User: The target is a DUF3791 domain-containing protein from Phocaeicola.

Target sequence: MLHRKLNTRGLDAFSESDEERMSKIIIFAYVSSTAVDMDYDIKDKMEWTIIFIREFGRKYGLSMKQAFNYLSRFKGIDFIDRHYDYVHTQSFASMVDDIAEYCHRHGGALV

Starting nanobody: EVQLVESGGGVVQPGGSLRLSCAASGFTISSSIMYWYRQAAGIERELIASIKTSGRTEYVDSVKGRFTISRDNSENTMYLQMNSLRAEDTGLYYCAALDKSDDDIFNLDDREYWGQGTLVTVSS

Computed backbone of the complex, before any changes:
């Protein structure tokens, strides 16, 4: 039991409009190149990010939705997007630890 | 009903090979991200290999070059070819899936499926 301060109810309480907006932002960010031929790197990046969010959630006892909302709120998704060339070469476990620390420095309670 | 059924586990000597299978029913693996996890005694499950809908694969460093994840979309089956097996590869191997046929990332919690596991024992 690493920390008991985080109340996961706040992560569940995001409005449905917030969730819809975040879903659209993710899709837009990863396909914004308008690549009709499906930018292979963008699809690969999106799927890597989906696996990452799942593994992050497993470590911290969060659902996919809760993990995504936390990562979005505390700059974790932004970090993956900006540094993908490095991030995807690392193990998921190592990146979960590093990005949790990054989120913590941006106000997140998970350590 | 959705099912993932693993097979191919068994007892093998160090340096040997095994091929695990994960037969899926009730959903289409070509639209899913598929995984292999390993759980050794007293340790939490470890993601060791994944295959994306594009066919790109990822591996943890400890299995790179020895294990190969693949799929046969026509048989709706995923495989893990395990070569050069070591004692530390002993454990329960699970297949898992995230069915992405619905593009809403928030629905993926309800579209995650797990097999029951197949035991691999590498005995010296």
């Amino acid at each position: 039991m690493l920390h008991r301060k985080l109340n996961t109810r706040g992560l569940d309480a995001f409005s449905e409009s917030d969730e819809e907006r975040m879903s659209k932002i993710i899709i837009f960010a990863y396909v914004s190149s308008t690549a009709v031929d499906m930018d292979y790197d963008i699809k690969d990046k999106m799927e890597w990010t989906i696996i990452f969010i799942r593994e992050f959630g497993r470590k911290y006892g969060l659902s996919m939705k809760q993990a995504f909302n936390y990562l979005s709120r505390f700059k974790g998704i932004d970090f993956i997007d900006r540094h993908y060339d490095y991030v995807h070469t690392q193990s998921f476990a190592s990146m979960v630890d590093d990005i949790a620390e990054y989120c913590h420095r941006h106000g997140g309670a998970l350590v | 009903e959705v099912q993932l059924v693993e097979s191919g586990g068994g007892v093998v000597q160090p340096g040997g090979s095994l091929r695990l299978s994960c037969a899926a029913s009730g959903f289409t693996i070509s639209s899913s991200i598929m995984y292999w996890y390993r759980q050794a005694a007293g340790i939490e499950r470890e993601l060791i290999a994944s295959i994306k809908t594009s066919g790109r694969t990822e591996y943890v460093d400890s299995v790179k070059g020895r294990f190969t994840i693949s799929r046969d979309n026509s048989e709706n089956t995923m495989y893990l070819q395990m070569n050069s097996l070591r004692a530390e590869d002993t454990g329960l191997y699970y297949c898992a899936a995230l069915d992405k046929s619905d593009d809403d990332i928030f629905n993926l919690d309800d579209r995650e499926y797990w097999g029951q596991g197949t035991l691999v024992t590498v005995s010296s």

Model: All structures and binding outcomes here are computed predictions, with no measurements behind them.

User: Would the swaps I33L and T53R make the binder better?

Model: Probably not; it looks far worse. Binder I33 in CDR1 rests against target E47, I50 and I51, while T53 in CDR2 hydrogen-bonds to that glutamate through backbone and side chain. Arginine may be too long there, but the design has no reliable pose to check. The start remains the current lead.

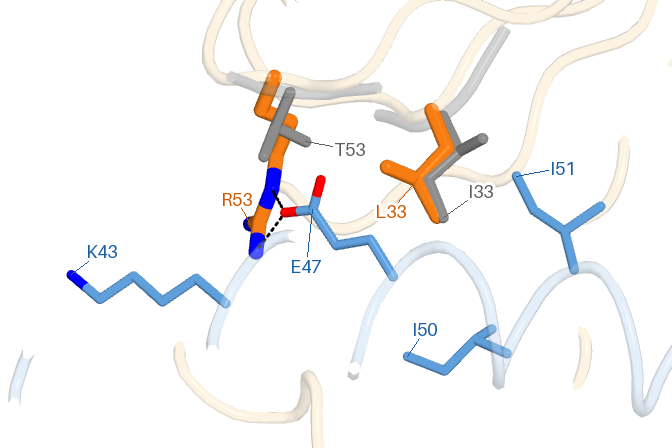
I33L and T53R near target E47, I50 and I51, with old side chains gray, new ones orange and target residues blue. These views use one predicted model apiece and draw its polar contacts as dashes; the description keeps to bonds found in a majority of the models.

User: S54L with I105L would impair recognition of the target. True?

Model: True, predicted recognition falls sharply. Binder S54 in CDR2 hydrogen-bonds to target Y40, and I105 in CDR3 touches target M64. Leucine lacks serine's hydroxyl and branches differently from isoleucine, but the new contacts are too uncertain to assign blame.

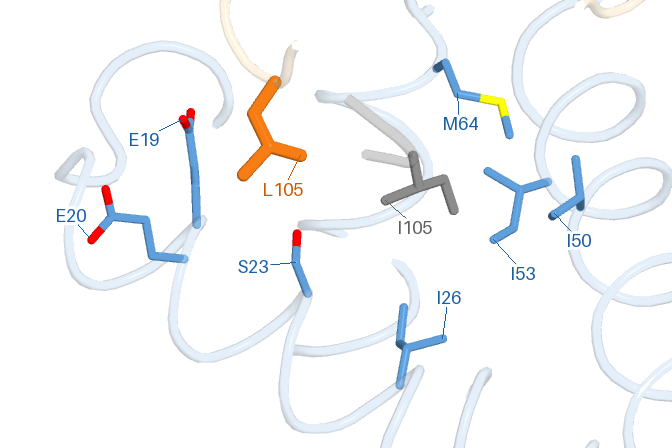
I105L laid onto the starting pose, near target I26, I50 and M64.

User: Do I105A and E112T make the binder stick better?

Model: No, predicted binding is much worse. Alanine shortens the side chain that meets target M64, and threonine cannot keep the salt bridge from CDR3's E112 to target R54. Either loss could matter, and no dependable pose emerges.

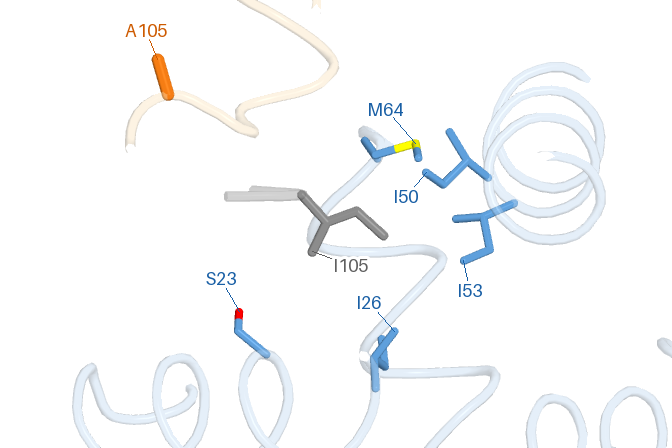
I105A laid onto the starting pose, near target I50, I53 and M64.

User: Would R56F and E112W improve the binder?

Model: Probably not; it looks far worse. Binder R56 in CDR2 forms salt bridges with target D41 and D44, as E112 does with target R54. Neutral rings give up those charge pairs, a plausible cost, though where they settle is unclear.

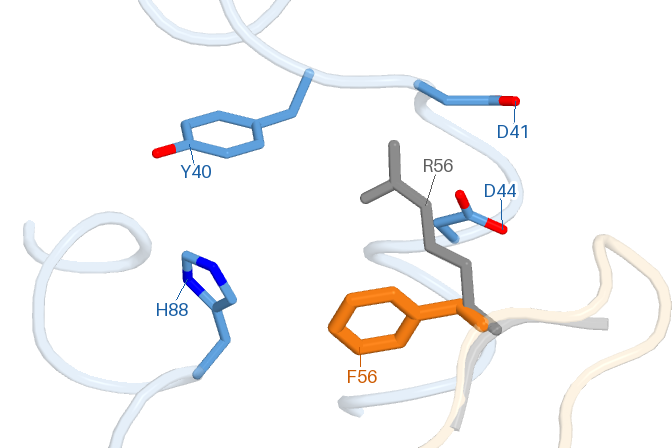
R56F near target Y40, D41, D44 and H88.

User: I105Y with D109Y would impair recognition. True?

Model: True, predicted recognition declines. Binder I105 touches target M64, while D109 in CDR3 hydrogen-bonds to that methionine's backbone and pairs with target R54. Tyrosine is probably a poor substitute for the compact acid, although the model cannot place this design with confidence.

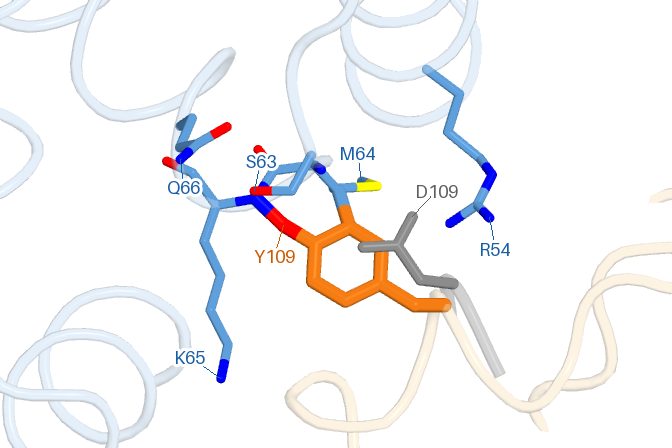
D109Y near target R54, S63, M64 and K65.

User: Do I33S and E112K strengthen binding?

Model: No, predicted binding drops steeply, with no trustworthy pose. Serine offers little to the hydrophobic target residues I50 and I51, and lysine puts a positive charge where glutamate pairs with target R54. Both could contribute.

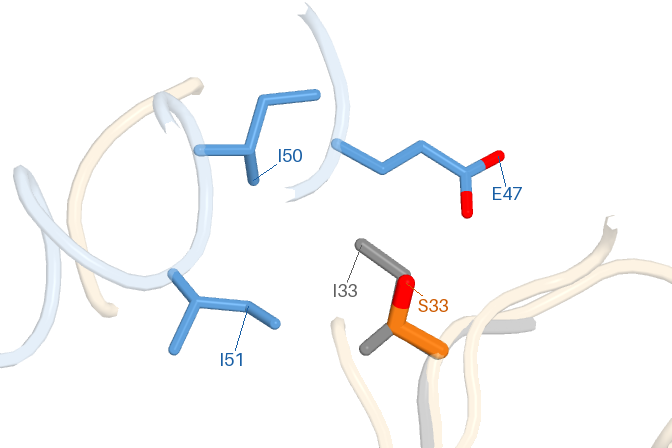
I33S laid onto the starting pose, near target E47, I50 and I51.

User: Would T53K and D109L make a better binder?

Model: Probably not; it looks much worse. Binder T53 hydrogen-bonds to target E47, and D109 to the backbone of target M64. Lysine complements the glutamate's charge but may miss the geometry, while leucine's side chain cannot hydrogen-bond. The new arrangement is unresolved.

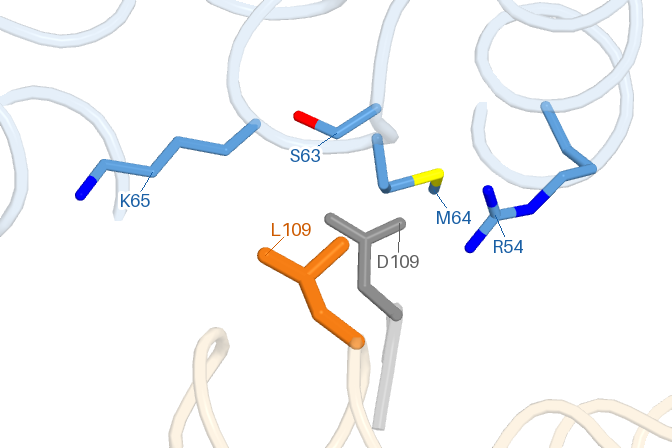
D109L laid onto the starting pose, near target R54, S63 and M64.

User: E58Y with K100Q would impair recognition. True?

Model: Not true; predicted recognition improves greatly, and this design becomes the current lead. Binder E58 in CDR2 touches target W48 but sits near the like charge of target D44. Tyrosine removes that charge, lies against target loop residues S91 and F92, and hydrogen-bonds to the latter's backbone.

In CDR3, K100Q gives up a salt bridge to target E47 and only grazes the surface. Elsewhere, binder Y37 and L98 gain contacts with target R58 and M64, respectively, while binder R56 loses its bridge to target D41. The contacts suggest a benefit from tyrosine, but neither swap is tested alone.

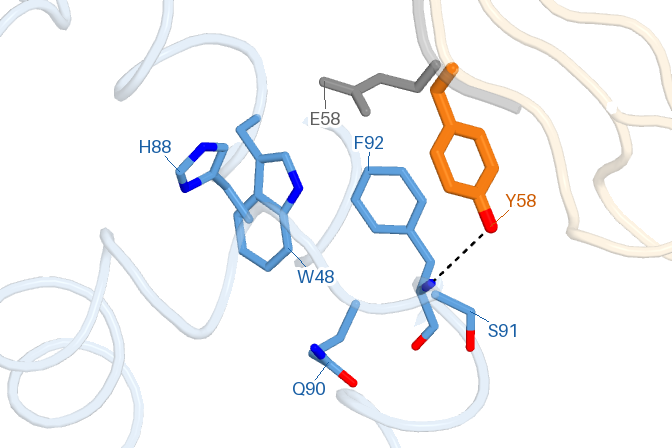
E58Y near target W48, S91 and F92.

User: Do Y58W and D109S make this lead stick better?

Model: No, predicted binding is far worse. In the lead, Y58 hydrogen-bonds to the target backbone at F92, and D109 does so at M64 and K65. Tryptophan may be too bulky and serine too short to keep these bonds, but no reliable pose confirms it.

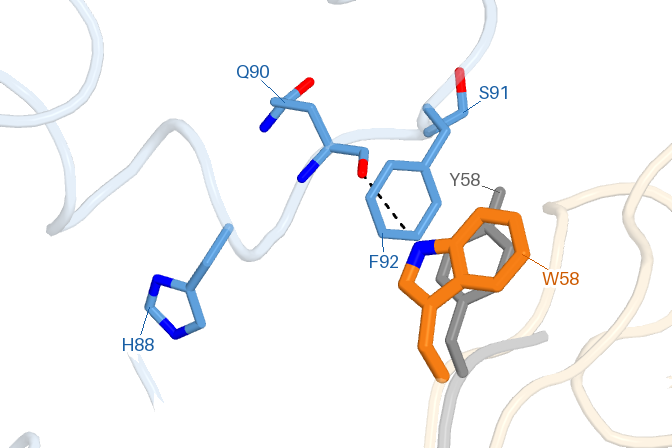
Y58W near target H88, Q90, S91 and F92.

User: Would Y35R and F106L improve the binder?

Model: Probably not; it looks far worse. Binder Y35 in CDR1 lies against target I51 and R54, and F106 in CDR3 against target R21, I25 and K65. An arginine beside target R54 could be repelled, though the new contacts remain uncertain.

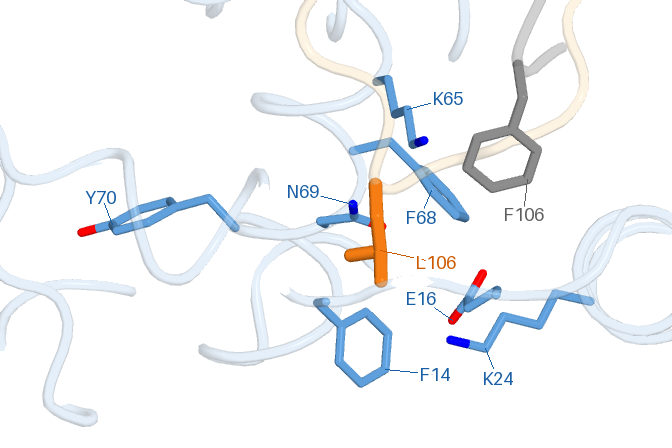
F106L laid onto the lead's pose, near target K65, F68 and N69.

User: K52F with Y58F would impair recognition. True?

Model: True, predicted recognition weakens. In CDR2, F52 still touches target D44, E47, W48 and I51, but loses lysine's salt bridge and hydrogen bond to the aspartate. Binder F58, lacking the hydroxyl, loses the bond to target F92 and merely brushes target H88. New polar contacts elsewhere apparently fail to compensate.

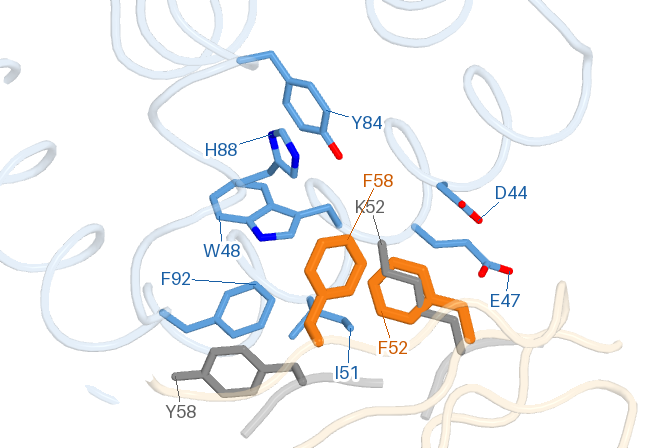
K52F and Y58F near target D44, W48, H88 and F92.

User: Do I33H and Y35Q help the binder hold the target?

Model: No, predicted binding is much worse. Binder I33 and Y35 together cover target I50 and I51 on a helix. More polar replacements probably suit this greasy patch poorly, although the design finds no convincing placement.

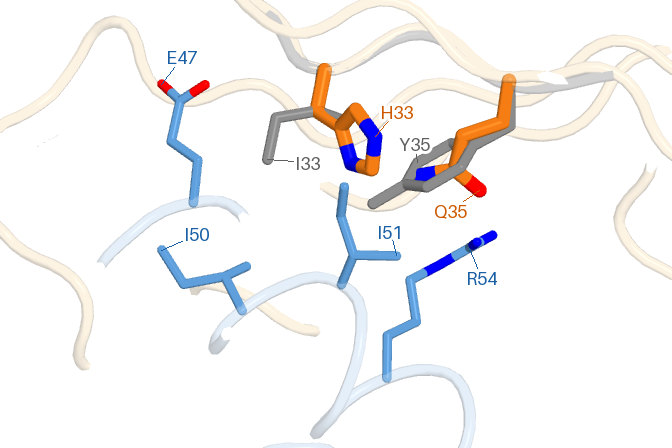
I33H and Y35Q laid onto the lead's pose, near target I50, I51 and R54.

User: Would Q100L and I105F make the binder better?

Model: Probably, yes, and both swaps join the current lead. Binder Q100 only skims target E47 and I50, whereas L100 rests against the glutamate. Binder I105 hardly reaches target I25 and I53, whereas F105 settles against target M46 and I50. Added nonpolar contact plausibly explains the gain, with each swap's share unknown.

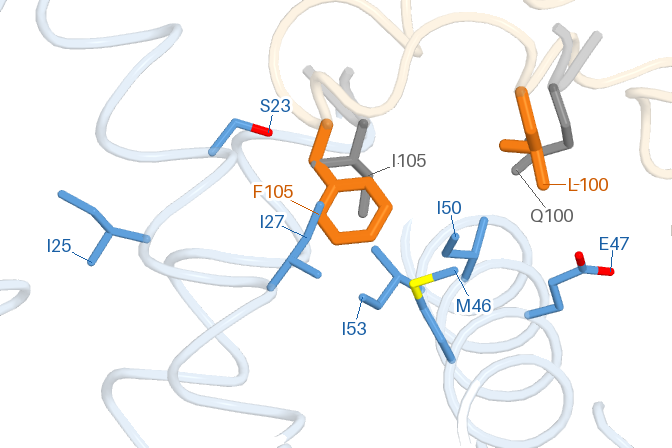
Q100L and I105F near target M46, E47 and I50.

User: Y58I with F106V would impair recognition. True?

Model: Not true; predicted recognition stays about steady, and the lead is kept. Binder I58 still touches target F92 without tyrosine's hydrogen bond, so that bond seems dispensable here. Binder F106 now lies against target E19, M22 and S23, and valine retains the glutamate and serine contacts.

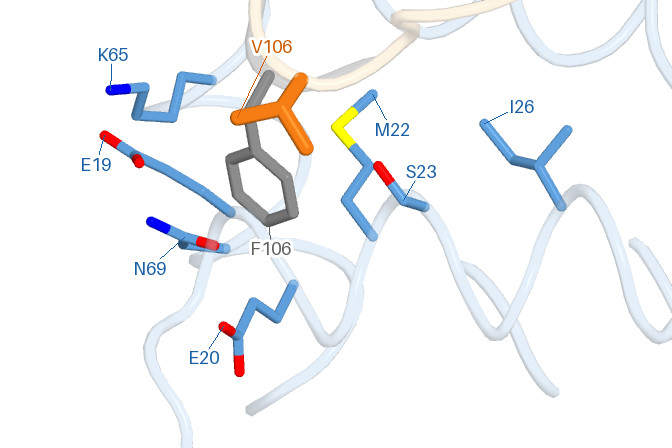
F106V near target E19, M22 and S23.

User: Do I33A and K52Y make the binder stick better?

Model: No, predicted binding is far worse, and the pose shifts. Binder A33 loses isoleucine's contacts with target E47 and I51. Binder Y52 keeps lysine's neighbors but not its polar bonds to target D44. Binder Y35 and Y37 also let go of target R54, and new salt bridges elsewhere do not appear to offset these losses.

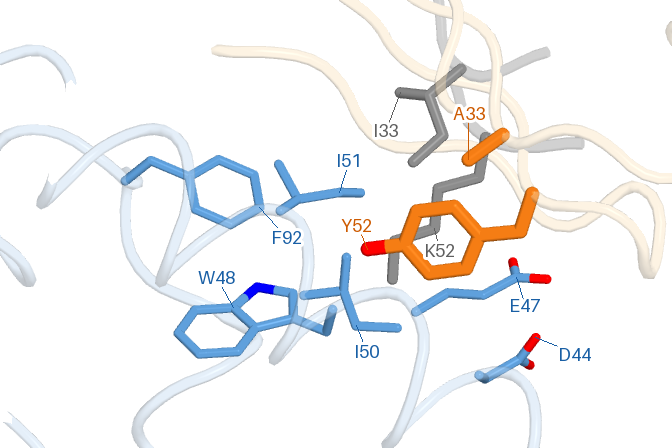
I33A and K52Y near target D44, E47, W48 and I51.

User: Would D104H and F106S improve the binder?

Model: Probably not; it looks about unchanged, so the lead stays. In CDR3, D104 only grazes target S23, and neither new residue makes a lasting contact. Losing the ring against target E19, M22 and S23 seems to cost little, suggesting that this patch is peripheral.

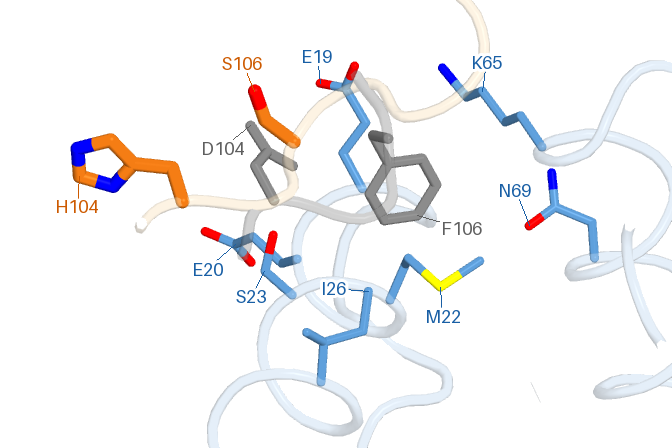
D104H and F106S near target E19, M22 and S23.

User: Y58L with F105L would impair recognition. True?

Model: True, predicted recognition suffers. Binder L58 loses the hydrogen bond but touches target W48 and F92, while L105 loses hold of target M46 and I50. Since isoleucine seems tolerated at binder position 58, the missing ring at 105 is the likelier cause, though it is not isolated.

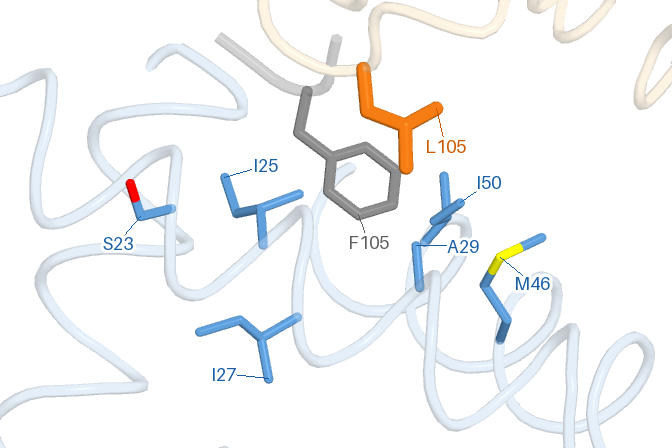
F105L near target M46 and I50.

User: Do K52Q and E112D strengthen binding?

Model: Yes, predicted binding improves, making this the current lead. Binder Q52 trades the salt bridge to target D44 for a hydrogen bond and keeps the bond to its backbone, while binder S54 gains a bond to the same residue. The shorter D112 preserves the salt bridge to target R54 and also touches target M64. A closer polar fit at either site may be responsible.

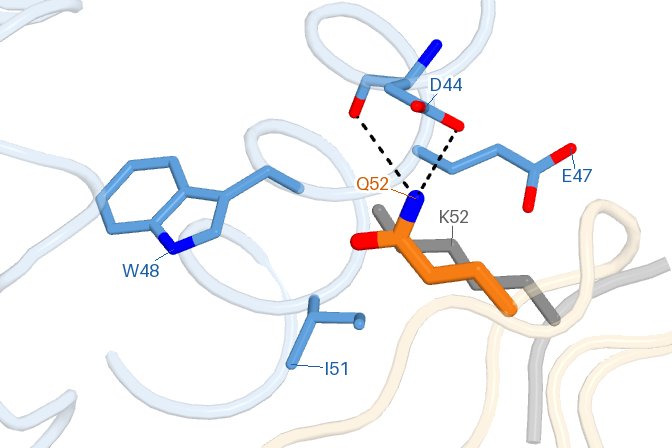
K52Q near target D44, E47, W48 and I51.

User: Which design is best overall?

Model: The one carrying K52Q, E58Y, K100L, I105F and E112D, which is predicted to bind far better than the start, with a confidently modelled interface.

Its sequence: EVQLVESGGGVVQPGGSLRLSCAASGFTISSSIMYWYRQAAGIERELIASIQTSGRTYYVDSVKGRFTISRDNSENTMYLQMNSLRAEDTGLYYCAALDLSDDDFFNLDDRDYWGQGTLVTVSS

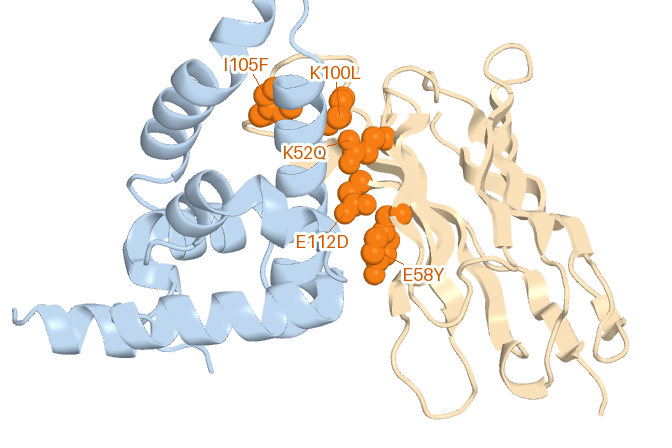
The final complex, with the target pale blue, the binder pale orange and side chains that differ from the start as orange spheres.

User: What does this target want from a binder?

Model: The predictions favor hydrophobic cover over target M46, I50 and I51, supplied by binder I33, Y35 and F105, with L100 alongside. At binder position 58 they favor an uncharged side chain that reaches target F92, such as tyrosine or isoleucine.

Around that core they favor well-fitted polar groups: binder Q52 and S54 at target D44, T53 at target E47, D109 at the backbone of target M64 and K65, and an acid at 112 facing target R54. Binder positions 104 and 106 look more forgiving.

They disfavor designs that shrink binder I33 or make it polar, put rings at 52 or long basic residues at 53, replace Y35, or remove the acids at 109 and 112. Because the swaps come in pairs, each single-position preference is an inference.